# Mutating a nanobody against HesB

The target was the Fe-S cluster assembly protein HesB, from Actinomycetes.

Target sequence: MLTLTENASAIVNEITNQPGLAETAGLRITTDDSPEPAFAISAAEQAEPGDQVVEQGGATVYLDQSAADLLGDKVLDAAVDPSGKVEFALALQG

Starting nanobody, numbered sequentially along the chain: DVQLVESGGGLVQPGGSLRLSCAASGFTFSSYTSSWFRQAPGKEREFIGAIDPSELLTYYAVSEKGRFTISRDNSKNTLYLQMNSLRPEDTAVYYCAADKSLTLSSSARSYDYWGQGTLVTVSS

Predicted starting complex, target first:
């Protein structure tokens, strides 16, 4: 199961609990059929059918089936840079 | 006519810095997720990072975290890549790309529009 760093869980919680967002809002991570694994990160209002749901520290992350399989022992990290931008990174080597 | 044009490439010594620009025209750049990729000779195109239309969210390849910074200026329809602590293995053609979505993807196949590239050579 994907693990979030302490910073990542706090940041995802903050950005998904904004006014006007659904109570089920979270971060969604998917993958494609590329020869090398590639991932996509987006905001999501809710889970899609078949998503794995990861809840940690108030943060919600949705993983499609392929991403859940590939990221099972990986870590999502996040930070906020000095200009206020949120930076995500996935540690892809297990 | 949709165009992305990279600039700022050149020869730089190891440990040096470069700032690349990507000028966008022919579409509403401020509505697009944009990204940087690179391709070294004989290698597949490699994801560097992506930035969303609102300039608040970025996604970086783990290997580039801390050395490279992506930014954009929607008022100038321009994407930037600040590269620091350059190494010879950073030698590549650098490409900018754009996709009309809010998704920050590391897959080259996710992007509809591409520039022609700018060459960065890191050598002493």
């Amino acid at each position: 199961m994907l693990t979030l760093t302490e910073n990542a869980s706090a940041i995802v919680n903050e950005i998904t609990n904004q006014p006007g967002l659904a109570e089920t809002a979270g971060l969604r991570i998917t993958t494609d059929d590329s020869p090398e694994p590639a991932f996509a990160i987006s905001a999501a209002e809710q889970a899609e059918p078949g998503d794995q749901v990861v809840e940690q520290g108030g943060a919600t992350v949705y993983l499609d089936q392929s991403a859940a399989d590939l990221l099972g022992d990986k870590v999502l990290d996040a930070a906020v840079d000095p200009s206020g931008k949120v930076e995500f990174a996935l540690a892809l080597q297990g | 006519d949709v165009q992305l044009v990279e600039s700022g490439g050149g020869l730089v010594q190891p440990g040096g810095s470069l700032r690349l620009s990507c000028a966008a025209s022919g579409f509403t750049f401020s509505s697009y997720t944009s990204s940087w990729f690179r391709q070294a000779p004989g290698k597949e195109r490699e994801f560097i990072g992506a930035i969303d239309p609102s300039e608040l969210l970025t996604y970086y390849a783990v290997s580039e975290k801390g050395r490279f910074t992506i930014s954009r200026d929607n008022s100038k329809n321009t994407l930037y890549l600040q590269m620091n602590s350059l190494r010879p293995e950073d030698t590549a053609v650098y490409y900018c790309a754009a996709d009309k979505s809010l998704t920050l993807s590391s897959s080259a196949r996710s992007y509809d529009y591409w520039g022609q590239g700018t060459l960065v050579t890191v050598s002493s």

All structures and binding effects described here were computed, not measured.

## Design 1: Y59M and L104W

Combining Y59M in the binder's CDR2 with L104W in CDR3 was disfavored by the calculation. Y59 had rested against target I41, and L104 had formed a backbone hydrogen bond with that same strand residue. The mutant could not be placed reliably, and either the lost ring or the bulky tryptophan may have been responsible. The starting nanobody remained the running best.

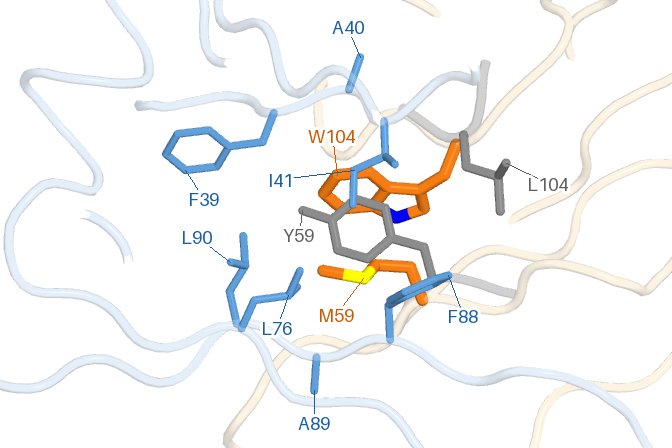
Y59M and L104W near target I41, F88 and L90, with old side chains gray, new ones orange and target residues blue. Dashes in these pictures mark polar contacts in a single prediction; the text goes by what most predictions agree on, which may be fewer bonds.

## Design 2: S106I

The CDR3 mutant S106I was predicted to bind worse. Serine had hydrogen-bonded to the backbone of target F39 through both its main chain and its hydroxyl. Isoleucine is larger and has no hydroxyl, which may explain why no dependable binding mode emerged.

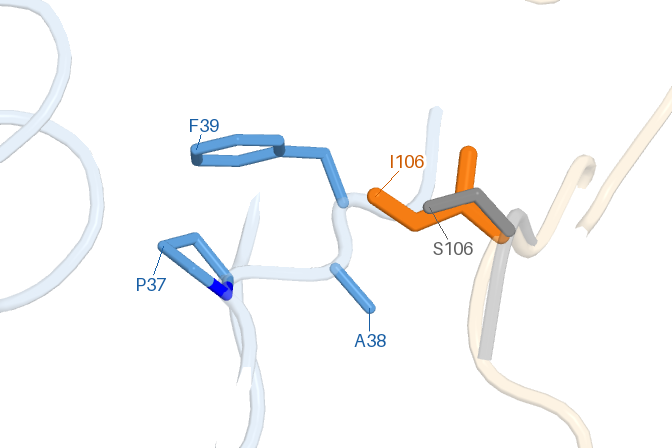
S106I laid onto the earlier pose, beside target P37, A38 and F39.

## Design 3: E55G

E55G, in CDR2, came out ahead in the prediction and became the running best. Glutamate and glycine both only grazed target K85, and binder I51 lost its contact with that lysine. These contacts do not explain the gain, though glycine may have let the loop turn more easily.

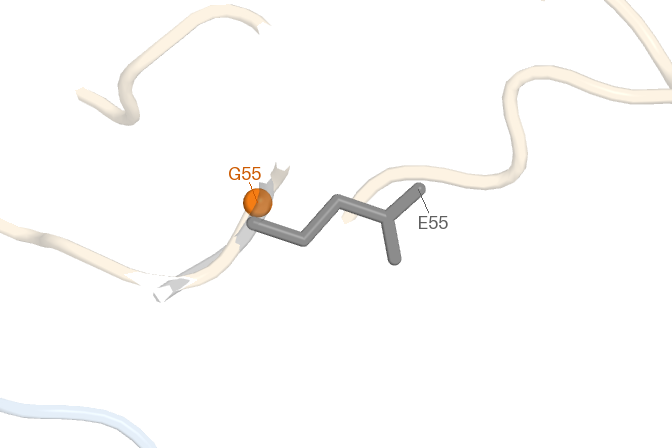
E55G, with no target residue close enough to be drawn.

## Design 4: L56R and A108R

The predicted effect of adding L56R in CDR2 and A108R in CDR3 was negative. L56 had paired its backbone with target V86, whereas A108 had no persistent partner. The new arrangement was uncertain. Arginine at 56 might have been repelled by nearby target K85, but this design did not separate the mutations.

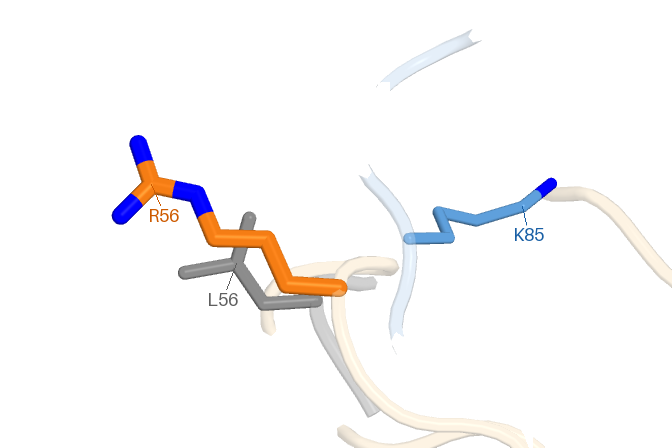
L56R beside target K85.

## Design 5: L56Y and S106I

L56Y with S106I fell far behind the running best in the prediction. The original residues had tied CDR2 to target V86 and CDR3 to target F39, and the mutant found no convincing fit. S106I alone had cost less, before E55G was added, so tyrosine may have compounded the damage.

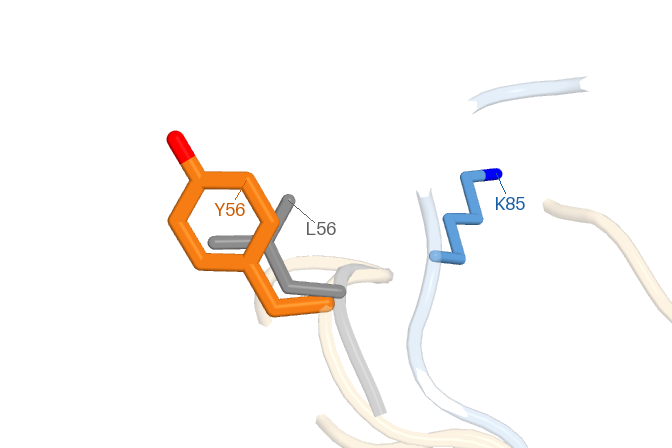
L56Y superimposed on the earlier pose, beside target K85.

## Design 6: L104N

L104N made the nanobody much less likely to bind, by the model. Leucine's backbone had bonded to target I41, while asparagine left the complex poorly defined. Asparagine can in principle make the same backbone bond, so leucine's shape and hydrophobicity probably helped hold CDR3 in position.

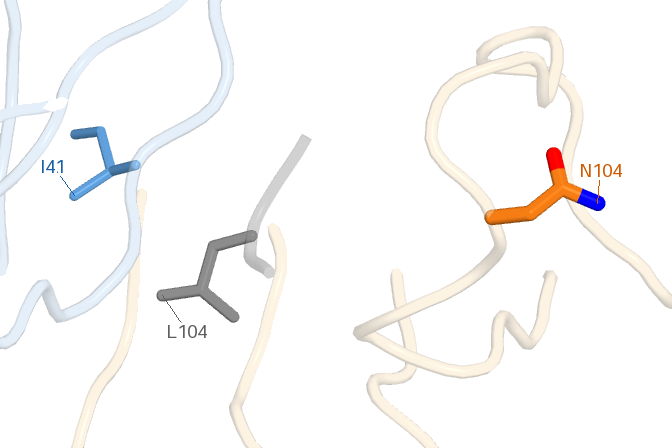
L104N laid onto the earlier pose, next to target I41.

## Design 7: T58Q

The calculation strongly disfavored T58Q in CDR2. Threonine had paired its main chain with target V86 and F88, and its hydroxyl had reached the V86 backbone. Glutamine gave no trustworthy placement. Although it is also polar, its bonding groups probably sit too far out to replace that hydroxyl.

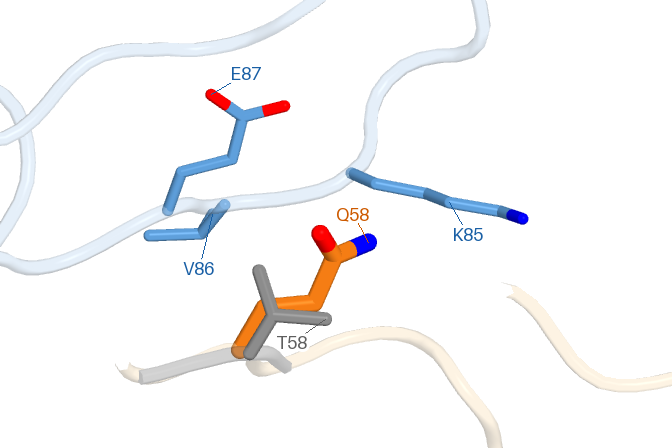
T58Q alongside target K85, V86 and E87.

## Design 8: L56D and S106V

With L56D and S106V, the nanobody was predicted to bind far worse. The bonds from these positions to target V86 and F39 gave way to an unresolved interface. Valine, like isoleucine, puts a branched hydrocarbon where serine's hydroxyl had been, but aspartate at 56 could also have contributed.

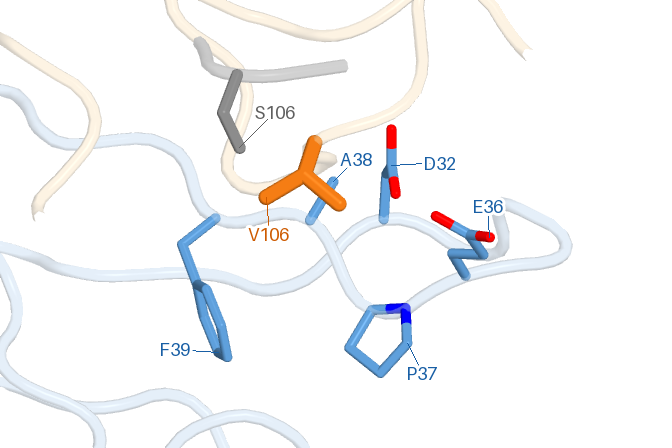
S106V overlaid on the earlier pose, near target D32, A38 and F39.

## Design 9: L102D

L102D, in CDR3, was strongly favored by the calculation and joined E55G in the running best. Leucine had made no lasting contact, aspartate only brushed target I41, and binder V62 lost its packing against target L90. The contacts leave so large a gain unexplained. Aspartate may have suited the loop's shape or its exposure to water.

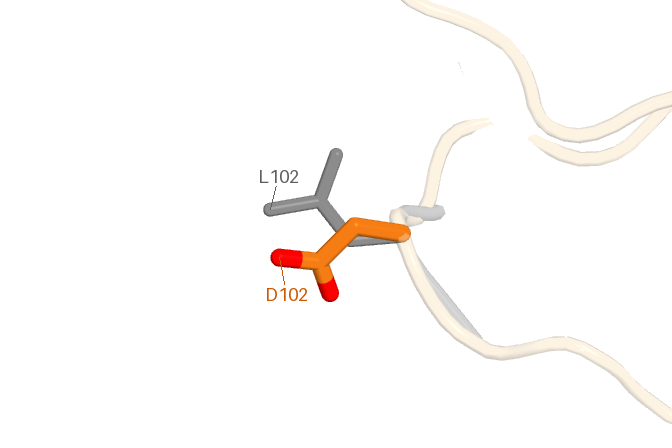
L102D, with no target residue near enough to show.

## Design 10: A108R

A108R alone came out about level in the prediction and was not kept. Neither alanine nor arginine engaged the target consistently, suggesting that this CDR3 position had room for a long, charged side chain but gained nothing from it.

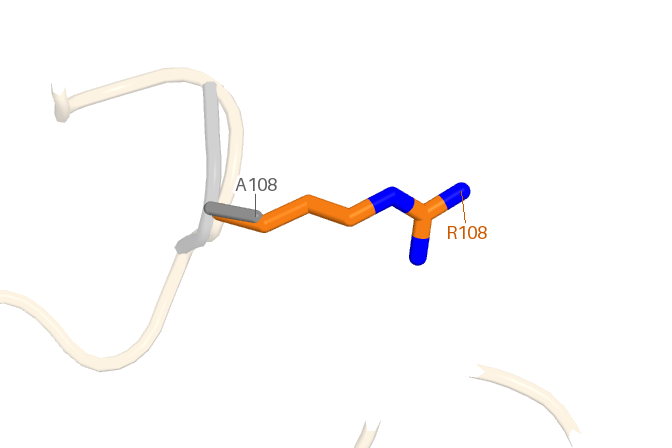
A108R, with no target residue within drawing range.

## Design 11: L57F and A108R

Pairing L57F in CDR2 with A108R had a positive predicted effect, and both entered the running best. Leucine had lain against target V86. Phenylalanine kept that contact and also reached target I15, on a helix, while R108 still had no steady partner. Since A108R alone had been neutral, the gain probably came from the ring covering more hydrophobic surface.

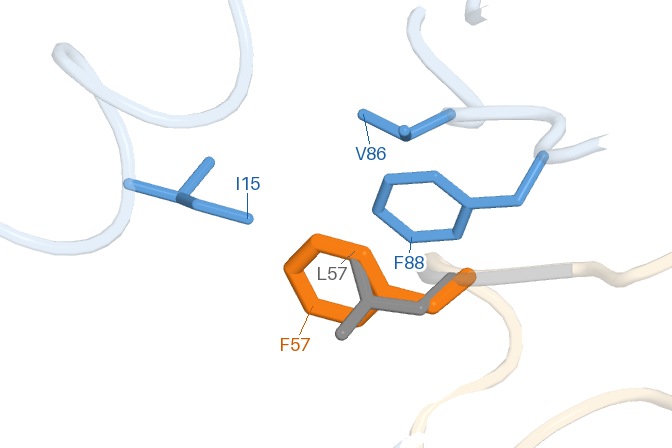
L57F with target I15, V86 and F88.

## Design 12: S107I

S107I, in CDR3, was predicted to bind much worse than the new running best. Serine had hydrogen-bonded to D32 in a target loop. An isoleucine side chain cannot do this and is a poor neighbor for a carboxylate, a plausible reason why the model settled on no clear complex.

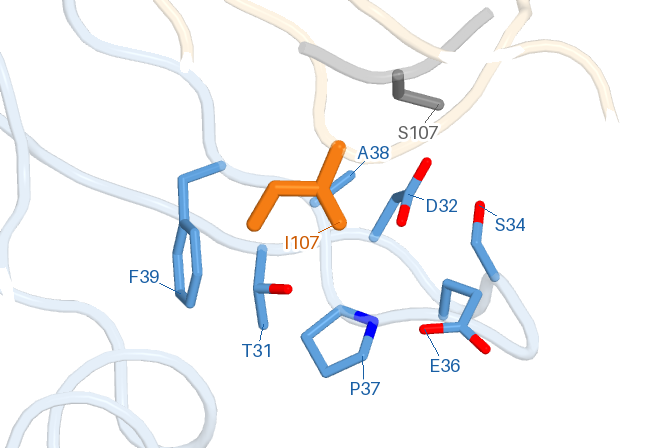
S107I laid onto the earlier pose, near target T31, D32 and S34.

## Design 13: S105M

The CDR3 mutation S105M came out far behind in the prediction. Serine had nestled against target A40, between binder residues bonded to the target backbone. The mutant's placement was unreliable, perhaps because a long methionine could not fit where the chains ran so close.

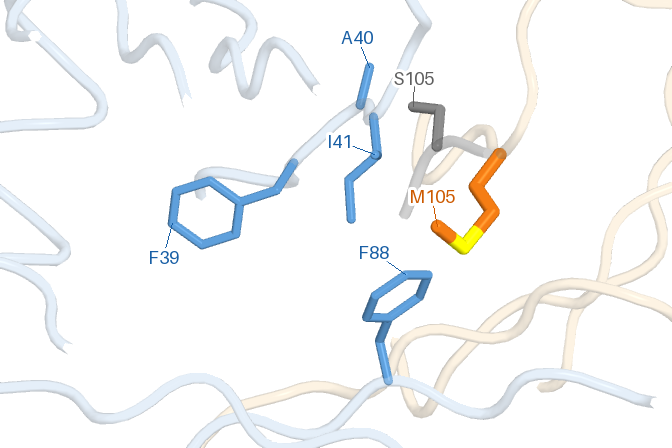
S105M among target F39, A40, I41 and F88.

## Design 14: L104S and S105V

Together, L104S and S105V were heavily disfavored by the calculation. L104 had bonded to target I41 and S105 had touched target A40, but the mutant's contacts could not be assigned with confidence. Losing leucine and enlarging residue 105 both echoed earlier setbacks, and either could have mattered here.

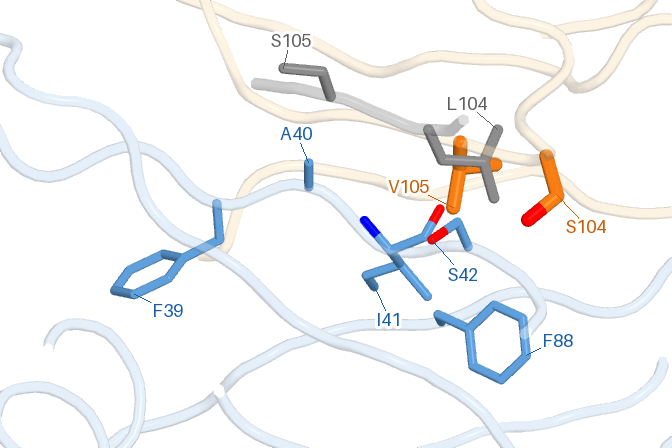
L104S and S105V placed on the earlier pose, along target F39, A40, I41 and S42.

## Design 15: T58H and S107R

T58H with S107R was far less likely to bind, by the model. T58 had touched target K85 and bonded to target V86 and F88, while S107 had bonded to target D32. No credible arrangement replaced these contacts. Arginine might seem a natural partner for aspartate, but any attraction did not rescue this pair of bulky replacements.

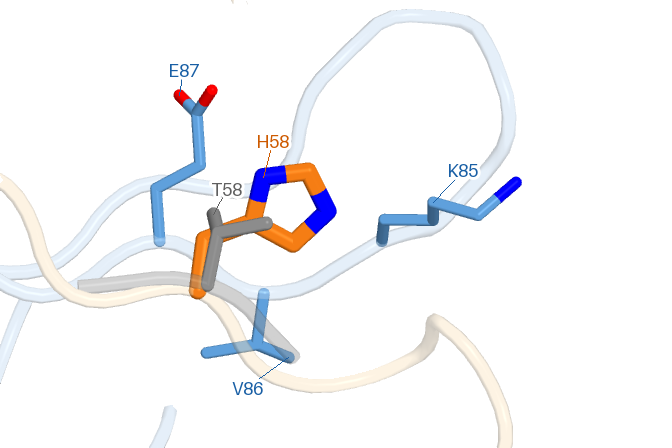
T58H next to target K85, V86 and E87.

## Design 16: L56G and T58I

The predicted effect of L56G with T58I was strongly negative. In the model, CDR2 switched target strands: instead of pairing with V86 and F88, G56 bonded to target F39, and I58 bonded to target F39 and I41 while touching A40. Binder F57 gained contact with target F88, and binder Y59 lost target L90. CDR2 thus occupied the strand that CDR3 had held, apparently a much poorer arrangement.

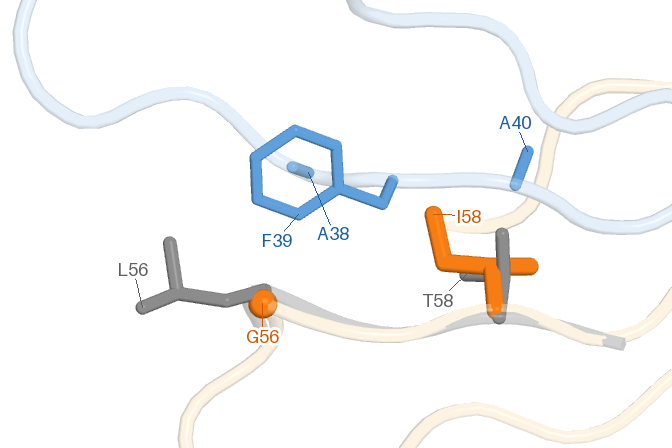
T58I and L56G near target A38, F39 and A40, with the old binder laid onto the new pose.

## Design 17: F57Y

F57Y left predicted binding essentially unchanged and was not carried forward. Tyrosine covered target I15 and V86 just as phenylalanine had, suggesting that the ring did the work and the hydroxyl added little.

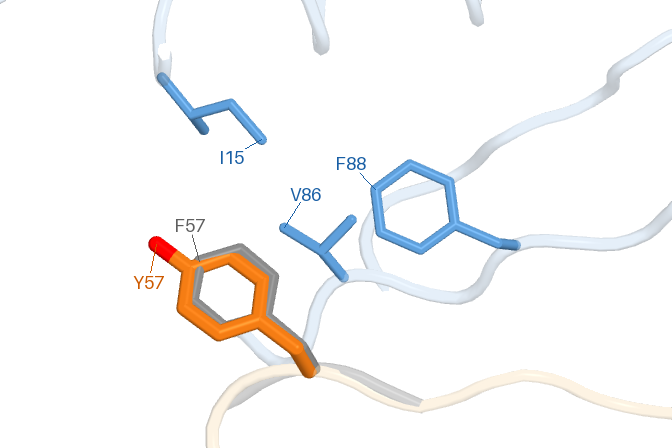
F57Y beside target I15, V86 and F88.

## E55G, L57F, L102D and A108R together

Design 11, carrying these mutations, was the best overall. It was predicted to bind far better than the start, with a confidently modelled interface.

Its sequence: DVQLVESGGGLVQPGGSLRLSCAASGFTFSSYTSSWFRQAPGKEREFIGAIDPSGLFTYYAVSEKGRFTISRDNSKNTLYLQMNSLRPEDTAVYYCAADKSDTLSSSRRSYDYWGQGTLVTVSS

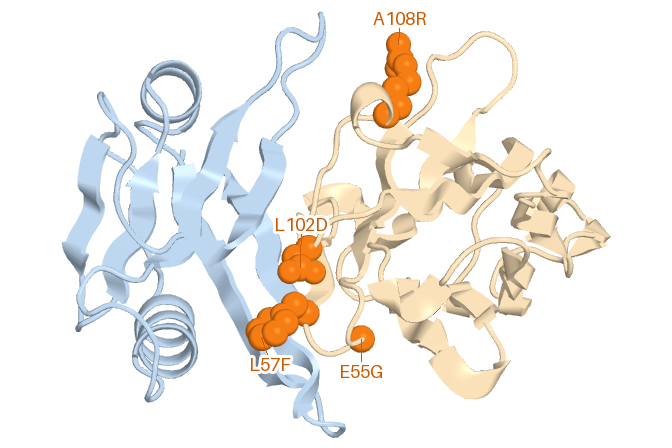
The whole complex, with HesB pale blue, the nanobody pale orange and the side chains changed by E55G, L57F, L102D and A108R as orange spheres.

## What HesB wants from a binder

The predictions favored backbone pairing with the target's strands: binder residues 56, 58 and 60 along target V86 to F88, and binder residues 104 and 106 along target F39 to I41. Around this core, binder Y59 packed against target I41, F88 and L90, and binder V62 against target L90 and A91. Binder K65 and R109 formed salt bridges with target D77 and D33, respectively, though neither was mutated.

The calculation preferred small hydroxyl-bearing side chains where the binder approached closely, with threonine at 58 and serine at 105, 106 and 107. It also favored leucine at 104 and an aromatic ring at 57, facing target I15 and V86. Leucine was the safest choice at 56, although it was only ever changed alongside another residue. At the binder's margins, glycine at 55 and aspartate at 102 were favored for reasons the contacts did not reveal.

By these predictions, the changes to avoid were larger side chains at 58 or 105 to 107, whether polar or hydrophobic, and polar or very bulky replacements at 104. Even where a contact ran through the backbone, the side chain appeared to matter.